# Side-chain requirements of an antibody Fv against an XkdX family protein

The binding site on the XkdX family protein from Bacillales poses a mixed chemical problem. Aliphatic and aromatic side chains lie among charged and polar ones, so a binder must cover nonpolar surface while compensating polar groups for the water they lose.

Target sequence: MAETLRQRLVRGYAYSIFVDGMRTFSGTNDSYHQEIKQYAAENFTVEQLDNALAKGWITQREYDDTVALRITDPEDPAIIQV

Starting Fv: VH: QVQLVQSGAEVKKPGASVKVSCKAFGYNETRVINHWVRQAPGQGLEWVGWIFTHDGNTKYAQKFQGRVTMTRDTSISTAYMELSRLRSDDTAVYYCARPGEGHYAGVMAVWGQGTMVTVSS VL: DIQMTQSPSSVSASVGDRVTIACRASQDISNNLNWYQQRPGKAPQLLIYAADSLESGVPSRFSGSGSGTDFTLTINSLQPEDFATYYCQQGYDEPLTFGGGTKLEIK

This is the structural model for those sequences.
């Protein structure tokens, strides 16, 4: 299935924020924030999320919100059971 | 109502080790960077390192590498810092500190009361 | 390592004065600059994070500005309780580093 323009933007923002540390949530339109967190929860490892927190790319709240969305990934041994 | 409570003052001889504790209150199960910072009498603040409470991963300032060990016990919400082979210039107040909810990990929003460690012969 | 140069090292001022404290980073740290107040015998307390964001519960007479390498803490209308030591700190990269401190004394 072809990605929508919005889905491409969300993916790009998620990589820039969590993987590259080149963008912040506060520098990104609020209307994308939930979708970015959801994308990161579904597509990045706990190690990548932990690194984004430790590197200071995201706030504690942004990290906690994203981790909370990871409730269905059985392949990640660090996942917190709900 | 997040609060960090540290263990009491310690007096040590050169060559000994000290282990300072930092208990967190008001957190649910947390995944947080816990910093350790020290301050020698009349001096400025010096970062020792951090521990991530979830997985126990650490980063230490180079000058402490090989002498400091940071650990945690998640069952009692407590972080620890152990400094070995103490010398007189390790005399300082040792603080633990953590970011708050709206902060990046490098922000020290909540501080323990400090633990005085005195190293004297 | 990122060096943080803080100036002045001390300042004497009167209640009601406006005081400005400078902090310079040895490299670009974007807005990853925090300010702390430390009263004698007490732990530091966060005043400002992310260069210009006022921590909850901190009086509005405190403000921060700057980006990149040059940062400023300003205290408008100094109060008796503001006589303390102030530290800047970069949160950009390990090791996290503090400025040398600025002791604010009553004239």

The Fv's heavy and light chains are called HC and LC, and numbering is sequential along each chain. All structures and effects on binding are computed rather than measured. Each mutant is made from and compared with the template, the best design so far.

## 1. HC W50M + F52L

In CDR-H2, HC W50 rests on target A54, and HC F52 on target D50, L53 and Y63. Given W50M + F52L, the mutant is expected to fall short of the template in binding. No reliable complex is predicted. Loss of aromatic surface may be responsible, although the two changes cannot be separated.

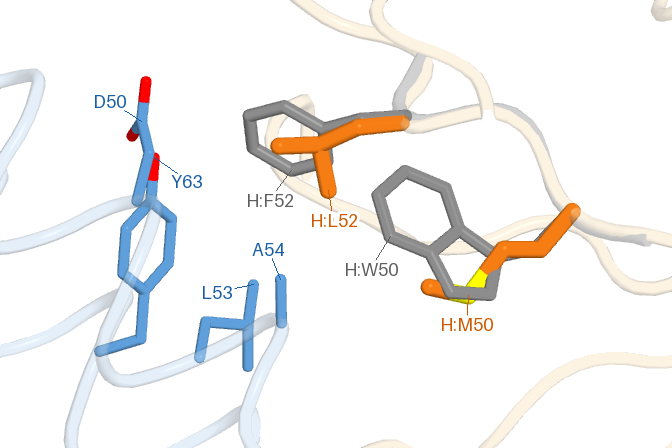
HC W50M + F52L laid onto the template's pose, with old side chains gray, new ones orange, and target D50, L53, A54 and Y63 blue. These views use one predicted model apiece and draw its polar contacts as dashes; some don't hold up in repeat predictions, and the text doesn't count them.

## 2. HC E29S

HC E29, in CDR-H1, has no stable target contact. Introducing E29S greatly raises the predicted affinity. The serine hydrogen-bonds to target D64, while HC V32 loses its packing against target Q60. A small hydroxyl probably suits the aspartate better than another carboxylate does. This mutant becomes the template.

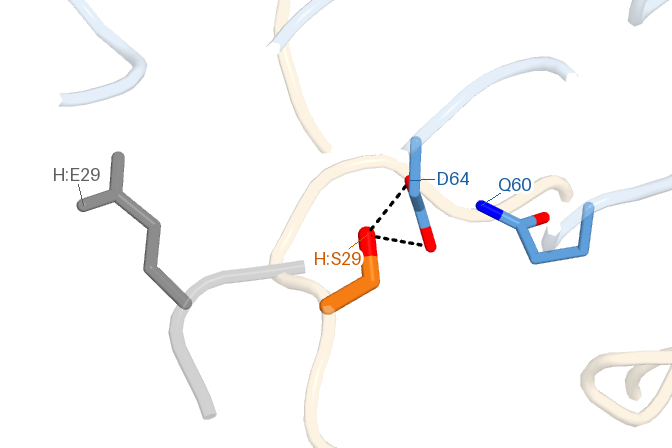
HC E29S near target Q60 and D64, with the old binder laid onto the new pose.

## 3. HC Y104P

HC Y104, in CDR-H3, lies across target G56, W57, I58 and T59. Under Y104P, the interface is predicted to become much weaker. The binder's placement is now uncertain. Proline lacks an amide hydrogen and restricts the backbone, so it may distort the loop.

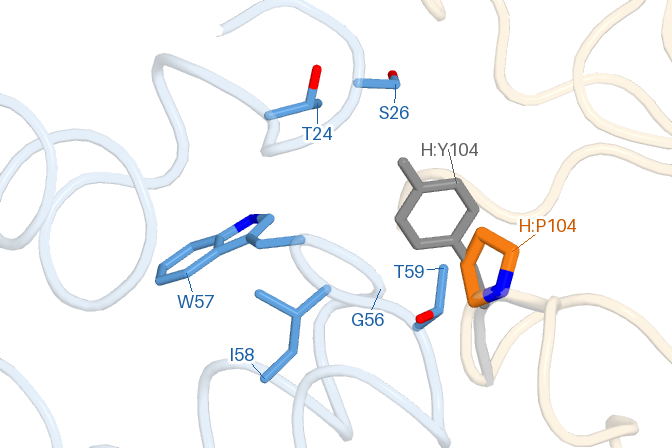
HC Y104P with target G56, W57, I58 and T59.

## 4. HC S29G + P99G

HC S29 bonds to target D64, and HC P99 in CDR-H3 grazes target Q60. For S29G + P99G, the prediction is that binding deteriorates sharply. Neither glycine keeps a stable contact. The missing hydroxyl and greater loop flexibility may both contribute.

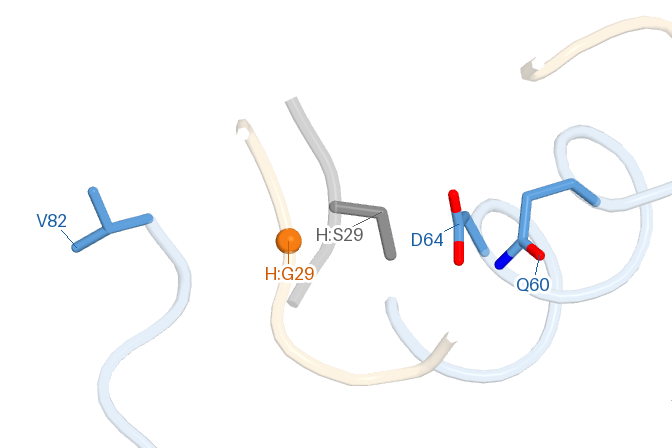
HC S29G with target Q60, D64 and V82.

## 5. HC F52K

The ring of HC F52 covers target D50, L53 and Y63. Should F52K be adopted, the target is expected to be held far more weakly. No dependable pose emerges. Lysine could in principle pair with the aspartate, but probably substitutes poorly for a ring against the leucine and tyrosine.

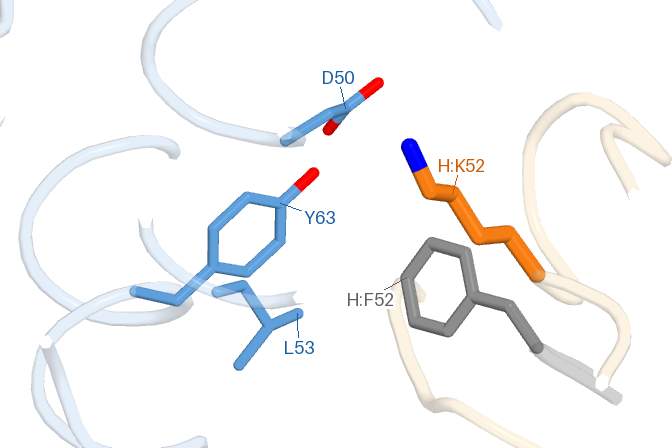
HC F52K with target D50, L53 and Y63.

## 6. HC G102T

HC G102, in CDR-H3, only brushes target T59 and R61. Given G102T, the mutant is expected to bind about as well as the template. Threonine makes the same marginal contacts, suggesting that it fits but adds little. The template keeps its glycine.

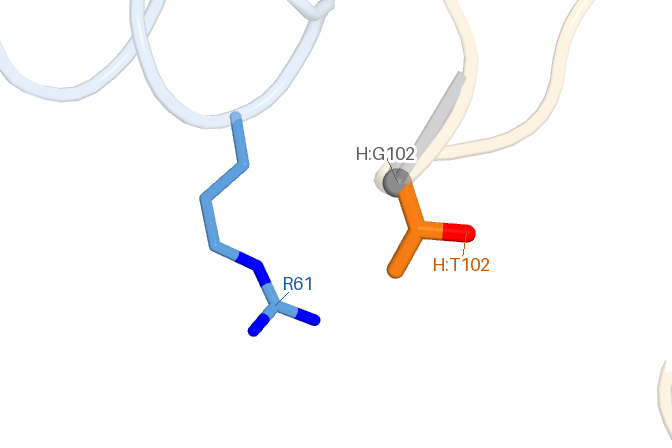
HC G102T with target R61.

## 7. HC H54Y + E101R

HC H54 in CDR-H2 lightly touches target D50. HC E101 in CDR-H3 engages target R61 through packing, a backbone hydrogen bond and a salt bridge. Introducing H54Y + E101R greatly lowers the predicted affinity. The complex cannot be modelled with confidence. Repulsion between the arginines is a plausible cause, although the tyrosine may contribute.

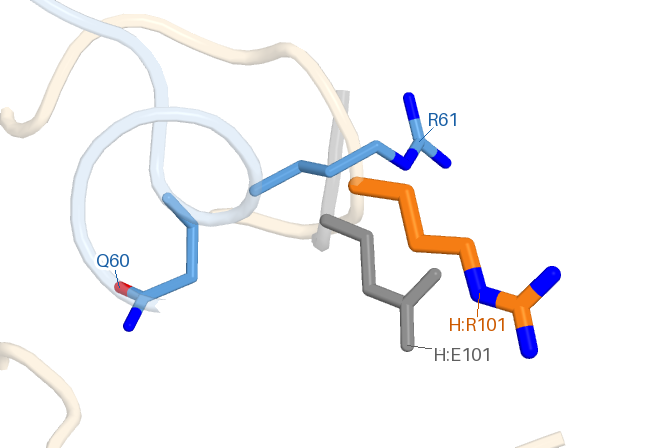
HC E101R laid onto the template's pose, with target Q60 and R61.

## 8. HC G102Y + A105I

Within CDR-H3, HC G102 skims target T59 and R61, and HC A105 skims target L53 and A54. Under G102Y + A105I, the modelled interface becomes far weaker. The mutant has no well-defined pose. Either larger side chain, or both, may crowd the loop against the target.

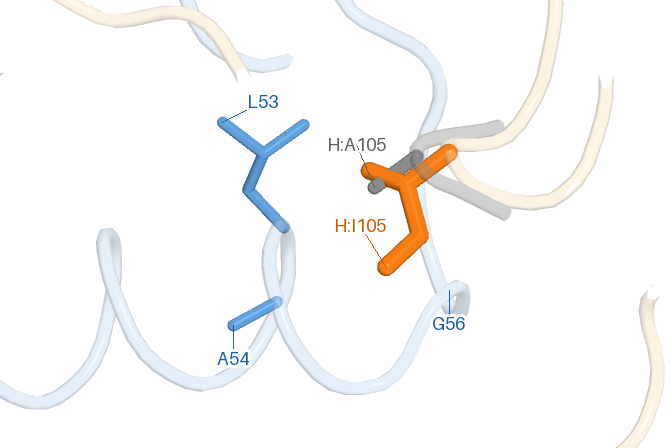
HC A105I with target L53, A54 and G56.

## 9. HC S29R + I33Q

In CDR-H1, HC S29 bonds to target D64 and HC I33 sits against target A54. With S29R + I33Q, predicted binding deteriorates severely. No trustworthy arrangement is found. Arginine may be too long for this position despite its complementary charge, and glutamine may spoil a nonpolar contact.

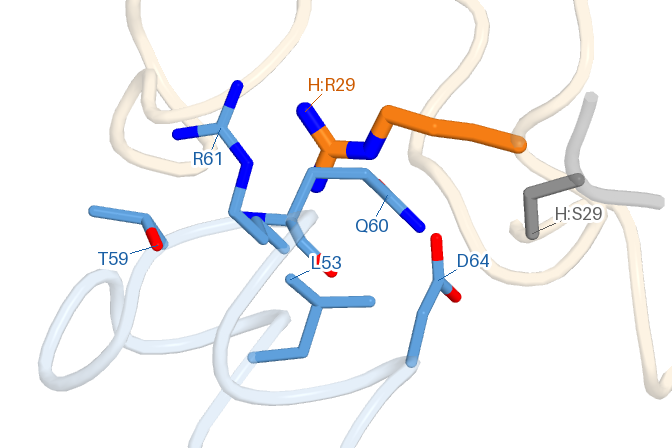
HC S29R laid onto the template's pose, with target Q60, R61 and D64.

## 10. HC F52L

HC F52, which contacts target D50, L53 and Y63, now changes to leucine alone. Should F52L be adopted, the target is predicted to be held much more weakly. Leucine reaches only D50. HC V32 regains target Q60 and HC H54 bonds to target D50, but these do not compensate. Hydrophobicity without the ring's reach appears insufficient.

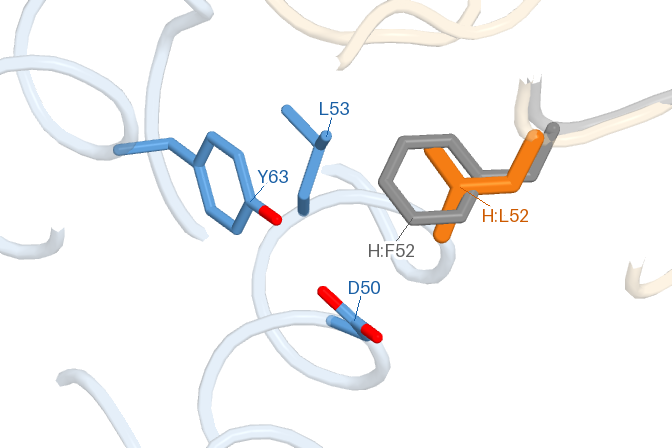
HC F52L with target D50, L53 and Y63.

## 11. HC R31K

HC R31, in CDR-H1, forms a salt bridge with target D50, hydrogen-bonds to Y63 and lies against Y63 and V67, while its backbone bonds to target Q60. Given R31K, the mutant is expected to fall far short of the template. Lysine keeps the packing and backbone bond but loses the polar side-chain contacts, and HC V32 regains target Q60. The branched guanidinium group seems to offer more than charge.

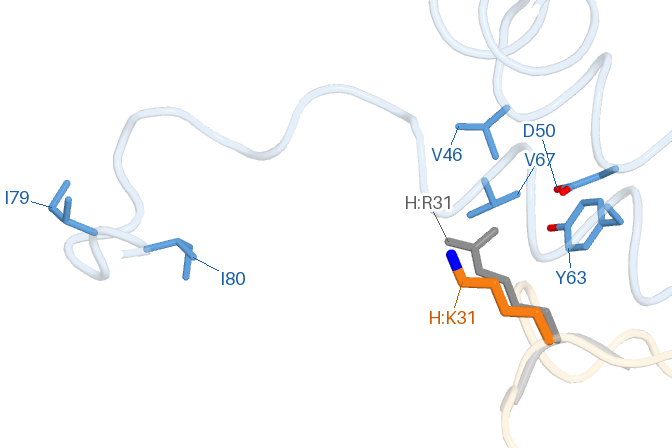
HC R31K with target D50, Y63 and V67.

## 12. HC R31H + E101Q

Among their other contacts, HC R31 and E101 form salt bridges with target D50 and R61, respectively. Introducing R31H + E101Q sharply lowers the computed affinity. Histidine retains target Q60 and Y63 but loses D50 and V67. Glutamine keeps only the backbone bond to target R61 and adds a hydrogen bond to D64, while HC H54 bonds to target D50. These new bonds apparently cannot replace the lost ion pairs and packing.

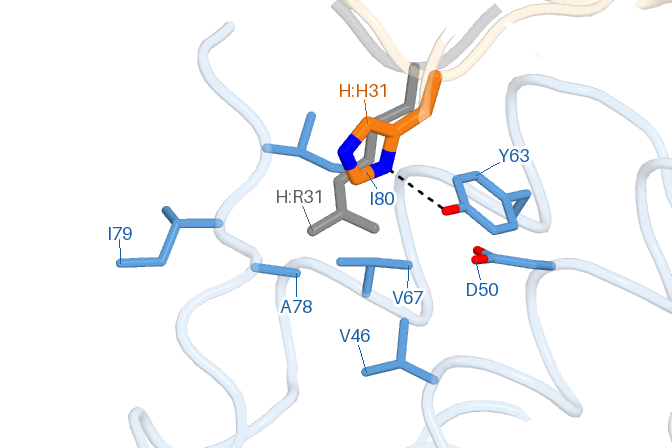
HC R31H with target D50, Y63 and V67.

## 13. HC N28I + G102E

HC N28, in CDR-H1, has no lasting target contact, and HC G102 grazes target T59 and R61. Under N28I + G102E, the interface is predicted to become stronger. The glutamate forms a salt bridge with target R61, whereas the isoleucine finds no steady partner. The bridge is a plausible explanation, but neither change is tested alone. Both enter the template.

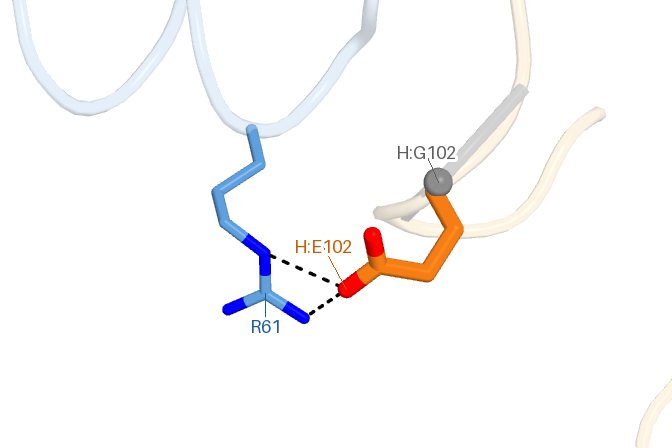
HC G102E with target R61.

## 14. HC R31F + A105S

HC R31 engages target D50, Q60, Y63 and V67, while HC A105 just reaches target L53 and A54. For R31F + A105S, the prediction is that binding deteriorates. Phenylalanine retains only the backbone bond to target Q60. Serine hydrogen-bonds to the backbone of target L53 and A54, and HC H54 gains a bond and packing with target D50. The loss of arginine probably outweighs these gains.

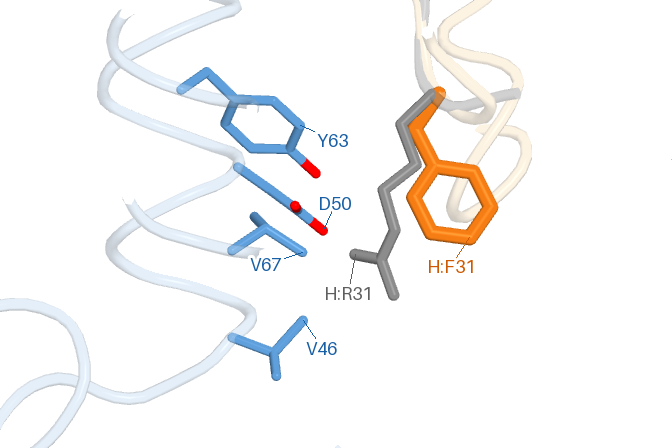
HC R31F with target V46, D50, Y63 and V67.

## 15. HC Y104R

HC Y104 spans target G56 through T59. Should Y104R be adopted, the target is expected to be held more tightly. Arginine touches only G56, and HC R31 loses its hydrogen bond to target Y63. However, HC G26 gains a backbone bond with target V82, and HC Y27 and I28 settle against target I79 and I80, respectively. These CDR-H1 contacts may account for the gain, although the local contacts do not explain how arginine promotes them. This mutant becomes the template.

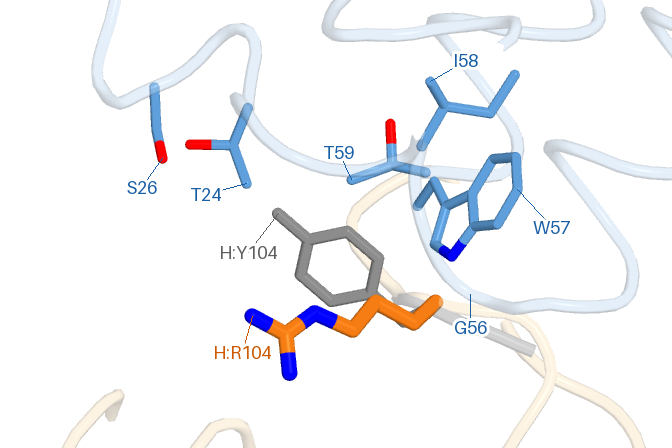
HC Y104R with target G56, W57, I58 and T59.

## 16. HC N34L + R104Y

HC N34, in CDR-H1, makes no stable target contact, and HC R104 rests on target G56. Given N34L + R104Y, the mutant is expected to bind far less well than the template. Tyrosine again covers target G56 through T59, while leucine has no steady partner. HC Y27 exchanges target I79 for Q81, and HC S77 meets target V82. The reversion probably accounts for some of the loss, and leucine may also disturb the loop's support.

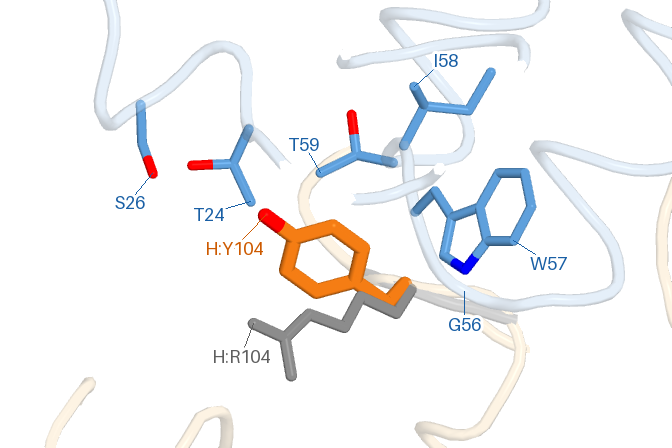
HC R104Y with target G56, W57, I58 and T59.

## 17. HC R31H + E101D

HC R31 now pairs with target D76 and still contacts Q60, Y63 and V67. HC E101 meets target R61 through packing and a backbone bond. Introducing R31H + E101D greatly lowers the predicted affinity. Histidine loses target D76 and V67, and CDR-H1 loses contacts with target I79, I80 and V82. Aspartate adds a salt bridge to target R61 but lies near the like charge of D64. Both lost contacts and repulsion may matter.

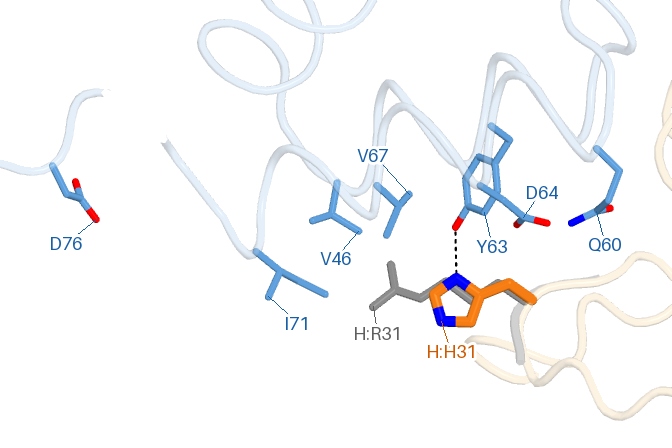
HC R31H with target Q60, Y63, V67 and D76.

## 18. HC I28T + F52H

HC I28 shares a backbone bond with target I80 and lies against I80 and V82, while HC F52 covers target D50 and L53. Under I28T + F52H, the modelled interface becomes much weaker. The pose shifts, threonine has no stable contact, and histidine reaches only target D50. HC G26 and Y27 lose their contacts with target V82 and I79, and HC S29 loses its bond to target Q60. Greater polarity at either changed position may undermine the packing.

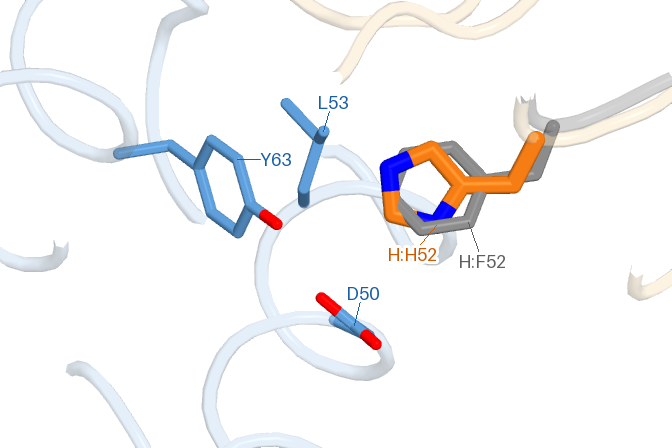
HC F52H with target D50, L53 and Y63.

## What the predictions favor

The best design overall is mutant 15, which carries HC N28I + E29S + G102E + Y104R and is predicted to bind far better than the starting Fv.

Final sequence: VH: QVQLVQSGAEVKKPGASVKVSCKAFGYISTRVINHWVRQAPGQGLEWVGWIFTHDGNTKYAQKFQGRVTMTRDTSISTAYMELSRLRSDDTAVYYCARPGEEHRAGVMAVWGQGTMVTVSS VL: DIQMTQSPSSVSASVGDRVTIACRASQDISNNLNWYQQRPGKAPQLLIYAADSLESGVPSRFSGSGSGTDFTLTINSLQPEDFATYYCQQGYDEPLTFGGGTKLEIK

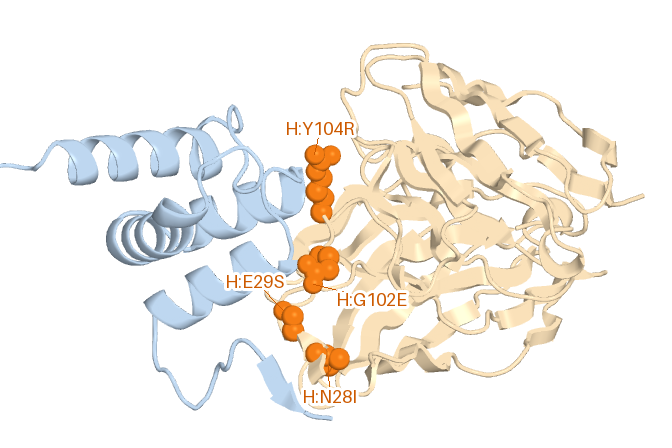
The final complex, with the target pale blue, the binder pale orange and side chains that differ from the start as orange spheres.

The confidently modelled interface rests on the HC loops, with no evident LC contact. CDR-H1 follows the target's C-terminal segment, where HC G26, I28 and T30 make backbone bonds to target V82, I80 and A78. In this loop the predictions favor a nonpolar side chain at HC 28, a small hydroxyl at HC 29 for target Q60 and D64, and arginine at HC 31 to lie against target Y63 and V67 while reaching an aspartate.

In the other loops they favor phenylalanine at HC 52 against target D50 and L53, glutamates at HC 101 and 102 beside target R61, and probably a small residue at HC 105. At HC 104 they prefer arginine to tyrosine, even though it touches less of the target.

The predictions argue against replacing HC R31 or F52, even conservatively, and against glutamate at HC 29 or proline at HC 104. On the weaker evidence of paired changes, they also disfavor a positive charge at HC 101, glycine or arginine at HC 29, and bulky side chains at HC 102 and 105 together.